Biochemist: The target is the His-Xaa-Ser system protein HxsD from Verrucomicrobiota, or possibly one domain of it: MLSKFSIDYIVQPQHNVRVFTHYTDDPVEVEDFLMHLLVSRTRIVAIRHDSVALTGHQFDKLLKNAAERIASTLLRESLSLDAELVKLRFGFAA

The starting design is a 93-residue minibinder: SPKRAYRKGMRLLRRYKREHGISRRAERKIERVLEIFYGKSDDELLRIIASNKYSDKESKLMVLVFRLLVSLRKGDEEAAALLLEAAVALAEQ

Computed backbone of the complex, before any changes:
């Protein structure tokens, strides 16, 4: 399987050591999948682009972007705030 | 600094409790996250969230508190207050 991106992760790592890999050619999907993993009981093991592991800086940037989008969603849901108000007030990226 | 953001976070939580009230359980959940985050950079915080120790609800709370600390570091107390309100609502569930 020759995909642009791969994400290795462990589900419920307290009980498992098996590594799963999510493959995608879509860079947008990489960030979307990370959003899911960050709020799940998972351990992110590695992210690769063209079979080369992302640098620590690239990895941290993806985590930060995913976390900001999660926070925006949680604000909107928790406080019943309008999505445009949250974006305007907090400057969250789309 | 990260330690200054922690102190500001604790001060904001105490103010919220004084003005609006928080159950002891919800207050303790938020305090625990602030304690875990004490003195750490943004990248360290995000890697803690990604680590594997936390339930889905706990991870969501940690993301809100992370963003709260970012706002406090930038001096955006209005954003921080809204993020704290969301964190309290989640912690009370």
């Amino acid at each position: 399987m020759l995909s642009k991106f791969s994400i290795d992760y462990i589900v419920q790592p307290q009980h498992n050591v098996r590594v799963f890999t999510h493959y995608t050619d879509d860079p947008v999907e990489v960030e979307d999948f990370l959003m899911h993993l960050l709020v799940s009981r998972t351990r992110i093991v590695a992210i690769r682009h063209d079979s080369v592991a992302l640098t620590g800086h690239q990895f941290d940037k993806l985590l930060k972007n995913a976390a900001e989008r999660i926070a925006s969603t949680l604000l909107r849901e928790s406080l019943s705030l309008d999505a445009e108000l949250v974006k305007l007030r907090f400057g969250f990226a789309a | 600094s990260p330690k200054r953001a922690y102190r500001k976070g604790m001060r904001l939580l105490r103010r919220y409790k004084r003005e609006h009230g928080i159950s002891r359980r919800a207050e303790r959940k938020i305090e625990r996250v602030l304690e875990i985050f004490y003195g750490k950079s943004d990248d360290e915080l995000l890697r803690i969230i990604a680590s594997n120790k936390y339930s889905d609800k706990e991870s969501k709370l940690m993301v809100l508190v992370f963003r709260l600390l970012v706002s406090l570091r930038k001096g955006d107390e209005e954003a921080a207050a809204l993020l704290l309100e969301a964190a309290v609502a989640l912690a009370e569930q």

Where do they meet?

Structural biologist: Every structure and outcome here is a computational prediction, with no assay behind it. The binder's third, fourth and fifth helices and a connecting loop lie against a mostly helical site. There the target presents hydrophobic residues, including Val39, Leu63, Leu74 and Phe90, alongside charged ones such as Arg41, Arg43, Asp60 and Arg89.

Biochemist: The first step is p.Lys60Trp + p.Glu78Gln. Binder Lys60, in helix 4, rests on target Val39 and Leu74, while Glu78, in binder helix 5, forms a salt bridge with target Arg89. If built, would this variant outbind the starting design?

Structural biologist: Probably not; it is predicted to fall far short. No reliable pose emerges. Tryptophan may be too bulky, and glutamine gives up a charge pair, but their effects can't be separated. The starting design remains the current lead.

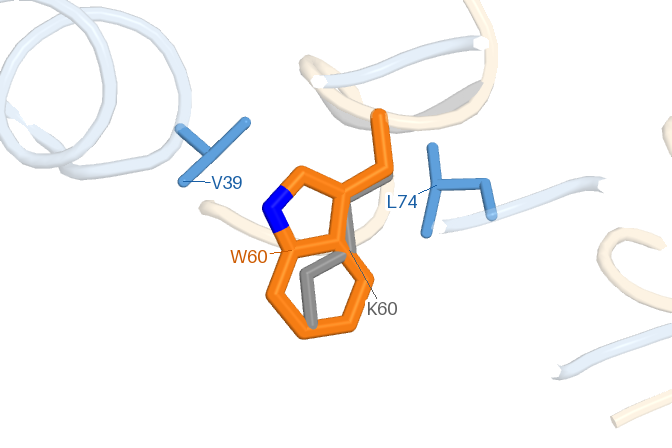
Binder p.Lys60Trp overlaid on the earlier pose near target Val39 and Leu74, with the old side chain gray, the new one orange and target residues blue. Each close-up shows one of several predicted models, with close polar atoms joined by dashes; a bond that most other predictions lack is treated as absent in the text.

Biochemist: Binder Asn52, in the loop after helix 3, lies against target Arg43. Does p.Asn52Gly improve recognition of the target?

Structural biologist: Yes, predicted recognition improves greatly. Glycine only grazes target Pro13, Arg41, Thr42 and Arg43, but binder Lys53 gains a backbone hydrogen bond to Arg41. Glycine's conformational freedom may let the loop settle more comfortably. This becomes the current lead.

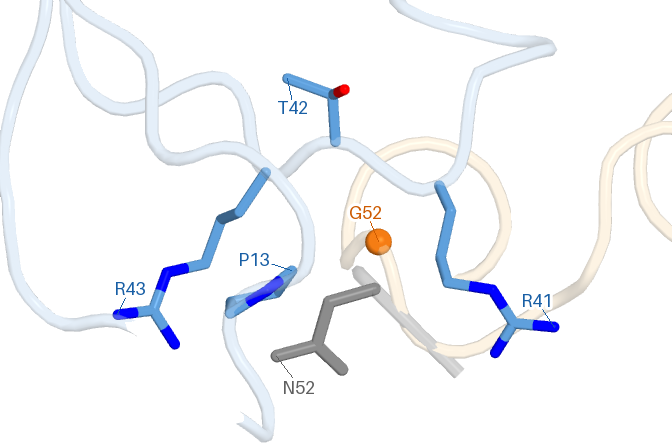
Binder p.Asn52Gly with target Pro13, Arg41, Thr42 and Arg43.

Biochemist: In the same loop, Ser55 just brushes target Arg41. Is the p.Ser55Glu variant predicted to bind more strongly?

Structural biologist: No, it appears to bind more weakly and is dropped. Glutamate hardly reaches Arg41, despite their opposite charges. Binder Lys53 loses its hydrogen bond and binder Arg67 gains contact with target Glu68, but neither clearly explains the decline.

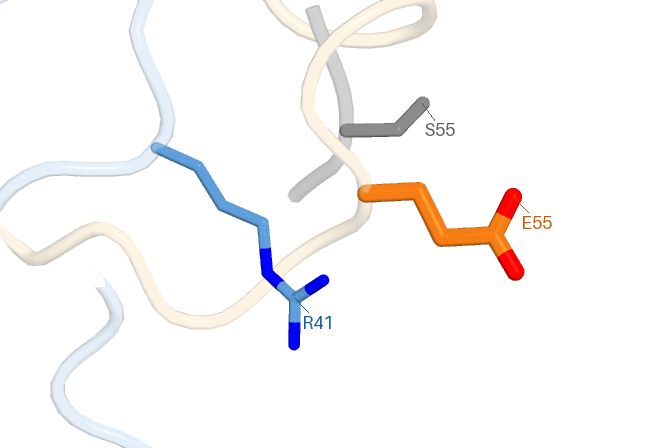
Binder p.Ser55Glu beside target Arg41.

Biochemist: Binder Ala50, in helix 3, touches target Leu63 and shares a backbone hydrogen bond with target Ile44. In the model, does p.Ala50Glu tighten or loosen the complex?

Structural biologist: It loosens it severely. The pose shifts, placing glutamate against target Gln12, Gln14 and Arg41, and contacts with target Phe59, Arg89 and Phe90 are lost. The alanine's niche probably can't accommodate a larger, charged group. Alanine stays.

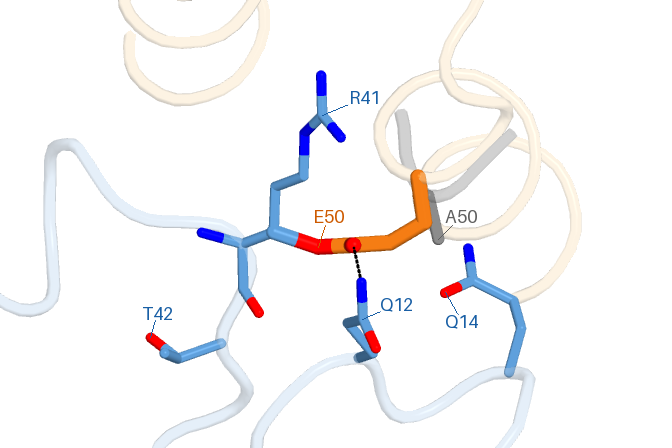
Binder p.Ala50Glu near target Gln12, Gln14, Arg41 and Thr42, with the old binder overlaid on the new pose.

Biochemist: Binder Asp56, in helix 4, leans on target Val39. What happens to binding with p.Asp56Pro?

Structural biologist: Predicted binding stays level, so the mutation isn't kept. Proline also touches Val39. Binder Ser59 gains a hydrogen bond to the backbone of target Leu38 while binder Lys53 loses its own to target Arg41, perhaps an even trade.

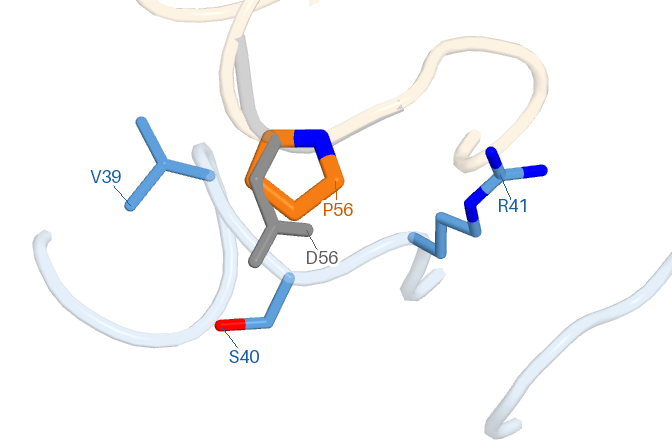
Binder p.Asp56Pro with target Val39, Ser40 and Arg41.

Biochemist: Further along that helix, Val70 makes no lasting target contact. Would a p.Val70Arg variant beat the current lead?

Structural biologist: Probably not; they're predicted to be even. Arginine forms a salt bridge with target Glu68 but also approaches target Lys64, so attraction and repulsion may cancel. Valine is retained.

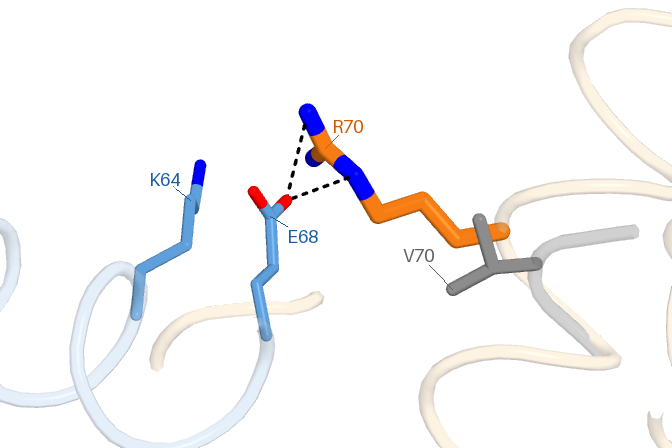
Binder p.Val70Arg with target Lys64 and Glu68.

Biochemist: Binder Ser51, ending helix 3, skims target Pro13, Thr42 and Arg43. Does p.Ser51Asn confer better recognition?

Structural biologist: No, computed recognition is essentially unaffected. A backbone hydrogen bond to Arg43 appears, possibly offset by the loss of one between binder Arg67 and the backbone of target Phe90. The current lead stands.

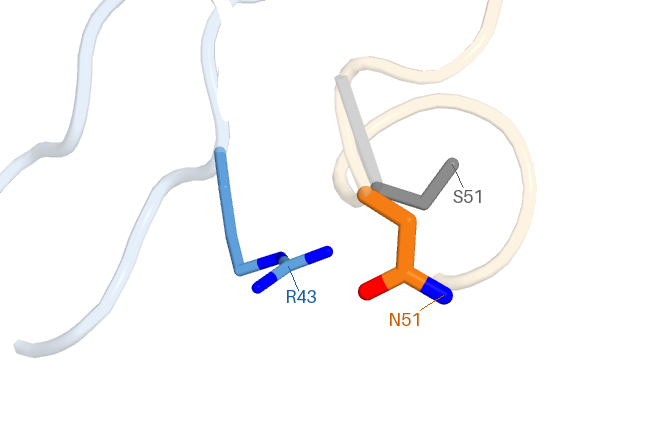
Binder p.Ser51Asn beside target Arg43.

Biochemist: The next step is p.Asp43Ser + p.Asp56Ser. Binder Asp43, in helix 3, sits against the likewise negative target Asp60, and binder Asp56 contacts target Val39. Is this variant predicted to bind more strongly?

Structural biologist: Yes, it appears to, and both mutations join the current lead. Binder Ser43 hydrogen-bonds to target Asp60, and binder Ser56 and Ser59 to the backbones of target Val39 and Leu38, respectively. Binder Phe66 loses contact with target Ala67. Replacing repulsion with a hydrogen bond plausibly helps, as might the backbone bonds, but neither mutation can take sole credit.

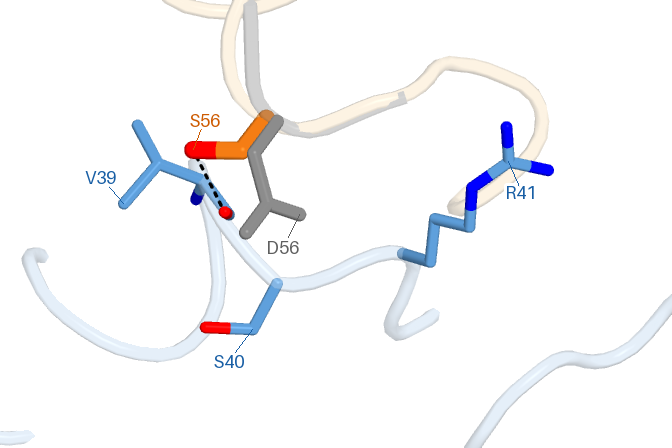
Binder p.Asp56Ser with target Val39, Ser40 and Arg41.

Biochemist: Binder Ala89, in helix 5, scarcely reaches target Ser78. What happens when the binder carries p.Ala89Lys?

Structural biologist: Binding is expected to stay level. Lysine lies against target Leu79, but binder Ala86 loses contact with that leucine, so one contact seems merely to replace another. It isn't carried forward.

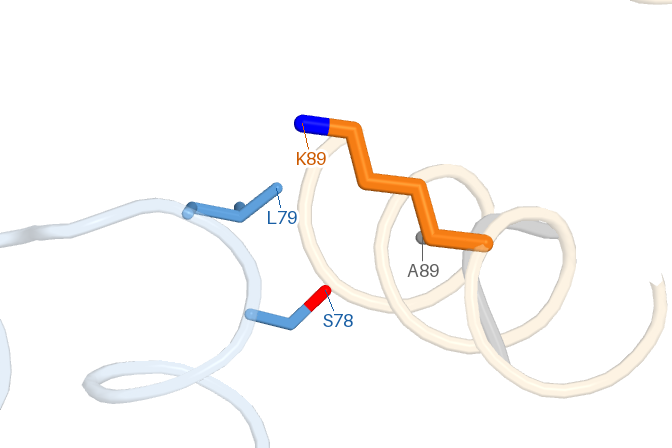
Binder p.Ala89Lys with target Ser78 and Leu79.

Biochemist: Back in the binder's loop, Lys53 has only light contact with target Arg41. Does p.Lys53Pro tighten or loosen the modelled complex?

Structural biologist: Neither, so lysine stays. Proline touches target Gln14 and has a backbone hydrogen bond to Arg41, while binder Gly52 bonds backbone to backbone with target Thr42. Binder Ala86 parts from target Leu79. The loop seems to tolerate stiffening here without profiting from it.

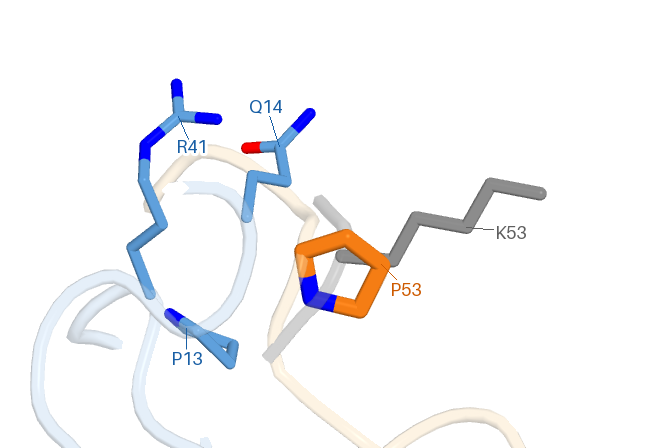
Binder p.Lys53Pro with target Pro13, Gln14 and Arg41.

Biochemist: Binder Ser56 now hydrogen-bonds to the backbone of target Val39. Assuming p.Ser56Arg were built, would it beat the current lead?

Structural biologist: Probably not; the prediction is a tie, and serine remains. Arginine rests on Val39, and binder Phe66 regains target Ala67, while contacts with target Leu38, Arg89 and Phe92 lapse. Since proline was also neutral, position 56 appears permissive.

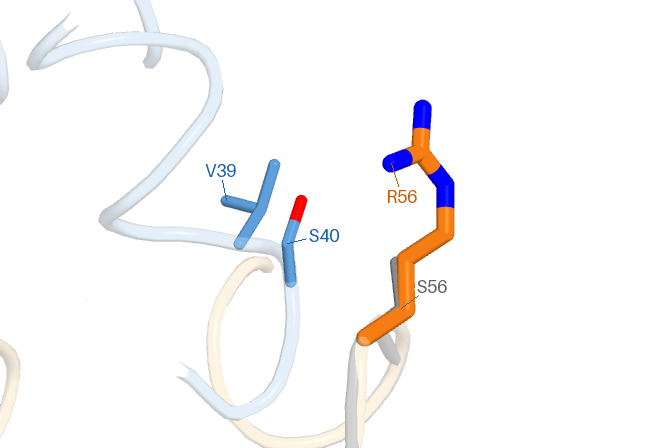
Binder p.Ser56Arg with target Val39 and Ser40.

Biochemist: Returning to binder Ser55 and its glancing contact with target Arg41, does p.Ser55Pro improve recognition?

Structural biologist: No, predicted recognition is about the same, so it is set aside. Proline makes fuller contact with Arg41, which may compensate as binder Ser59 loses its bond to target Leu38 and binder Arg67 leaves target Phe92.

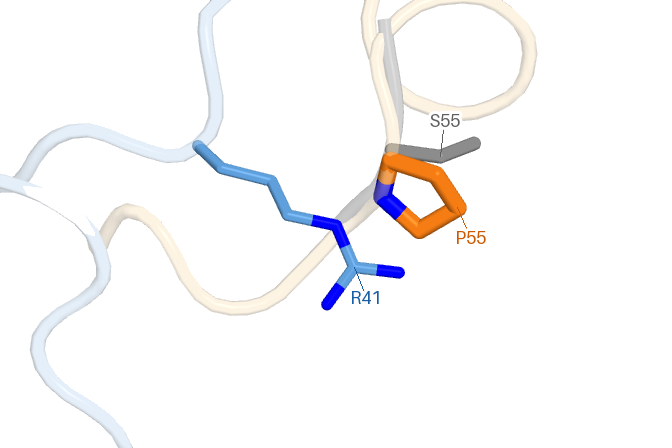
Binder p.Ser55Pro beside target Arg41.

Biochemist: In the current lead, Ala50 nestles against target Ile44 and Leu63, keeping its backbone bond to Ile44. Is p.Ala50Ile predicted to strengthen binding?

Structural biologist: No, the variant appears to bind far more weakly and is discarded. Isoleucine touches target Leu38, Ile44, Phe59 and Leu63. Gains elsewhere include a salt bridge from binder Asp42 to target Lys64, while binder Ser59 and Ala86 lose contacts. Those exchanges don't explain so large a drop, but together with the glutamate result, it suggests that this position needs a small side chain.

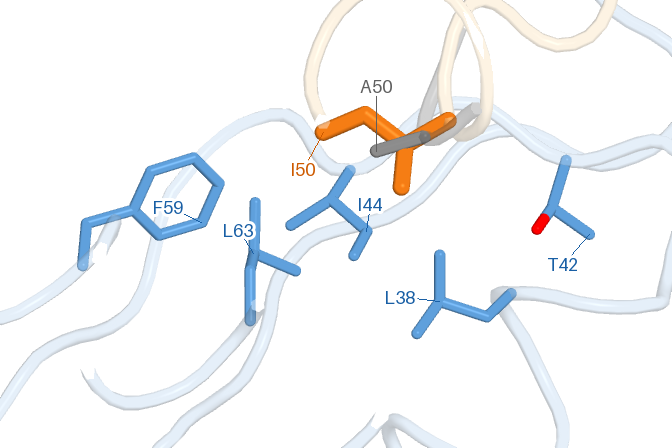
Binder p.Ala50Ile with target Leu38, Thr42, Ile44, Phe59 and Leu63.

Biochemist: Binder Arg67, in helix 4, contacts target Ala71 and Phe92 and hydrogen-bonds to the backbone of target Phe90. Does p.Arg67Phe tighten or loosen the computed complex?

Structural biologist: It tightens it, and this becomes the current lead. The ring keeps Ala71 and Phe92 and adds target Lys64, Ala67 and Glu68. Binder Leu46 also reaches target Asp60, though binder Ala86 leaves target Leu79. Broad aromatic packing over the small alanines of this target helix probably outweighs the lost hydrogen bond.

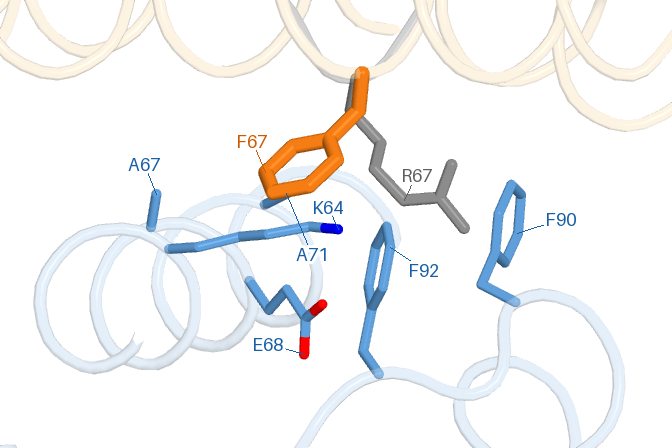
Binder p.Arg67Phe with target Lys64, Ala67, Glu68, Ala71, Phe90 and Phe92.

Biochemist: Binder Ser51 still only brushes target Pro13, Thr42 and Arg43. What does p.Ser51Asp do to binding?

Structural biologist: Modelled binding stays level, and serine is kept. Aspartate makes a salt bridge and a backbone hydrogen bond with Arg43, but the cost of stripping water from the charges may consume the benefit.

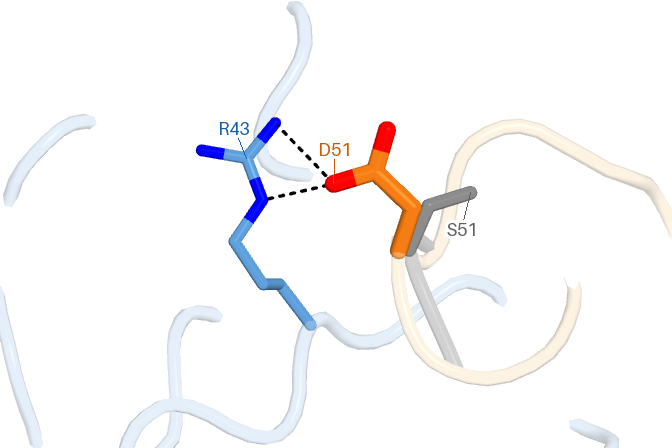
Binder p.Ser51Asp beside target Arg43.

Biochemist: Binder Arg47, in helix 3, lies on target Phe59 and forms a salt bridge with target Asp60. Would a p.Arg47Met variant outbind the current lead?

Structural biologist: Probably not; it is predicted to fall far behind and isn't adopted. Methionine makes only faint contact with target Leu38, Leu63 and Ala67. It is long but uncharged, so losing the salt bridge likely removes an anchor for this helix.

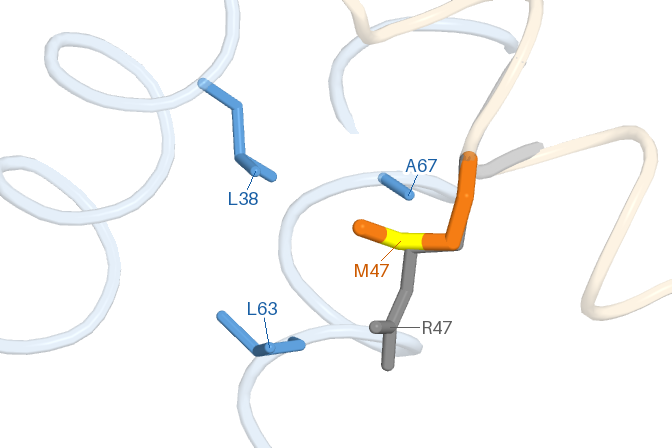
Binder p.Arg47Met near target Leu38, Leu63 and Ala67, with the old binder overlaid on the new pose.

Biochemist: Which design comes out best overall?

Structural biologist: The one carrying p.Asp43Ser + p.Asn52Gly + p.Asp56Ser + p.Arg67Phe. Its interface is confidently modelled, and it is predicted to bind far better than the start: SPKRAYRKGMRLLRRYKREHGISRRAERKIERVLEIFYGKSDSELLRIIASGKYSSKESKLMVLVFFLLVSLRKGDEEAAALLLEAAVALAEQ

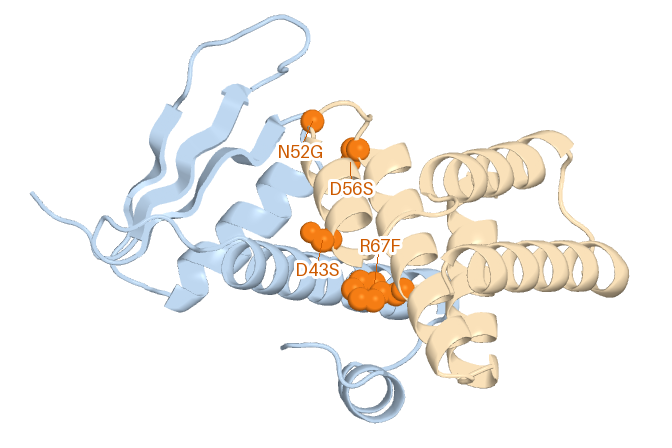
The whole final complex, with the target pale blue, the binder pale orange and side chains that differ from the start as orange spheres.

Biochemist: So what does this target want from a binder?

Structural biologist: The predictions favor hydrophobic packing flanked by polar anchors. On binder helix 3, that means arginine at 47 to pair with target Asp60, a small alanine at 50 against target Ile44 and Leu63, and probably a neutral hydrogen-bonding residue at 43. The following loop does better with glycine at 52.

On binder helix 4, they favor phenylalanine at 67, which joins Val63 and Leu64 in covering the target helix around Ala71. Binder helix 5 uses Ala79, Leu82 and Leu83 to cover target Leu75, Leu79 and Phe90, although no step varies those residues.

The predictions argue against enlarging binder Ala50, replacing Arg47 with methionine, putting glutamate at 55, or swapping Lys60 and Glu78 together for tryptophan and glutamine. Extra salt bridges from binder positions 51 and 70 bring no predicted gain, so a new contact alone is little reason to keep a mutation.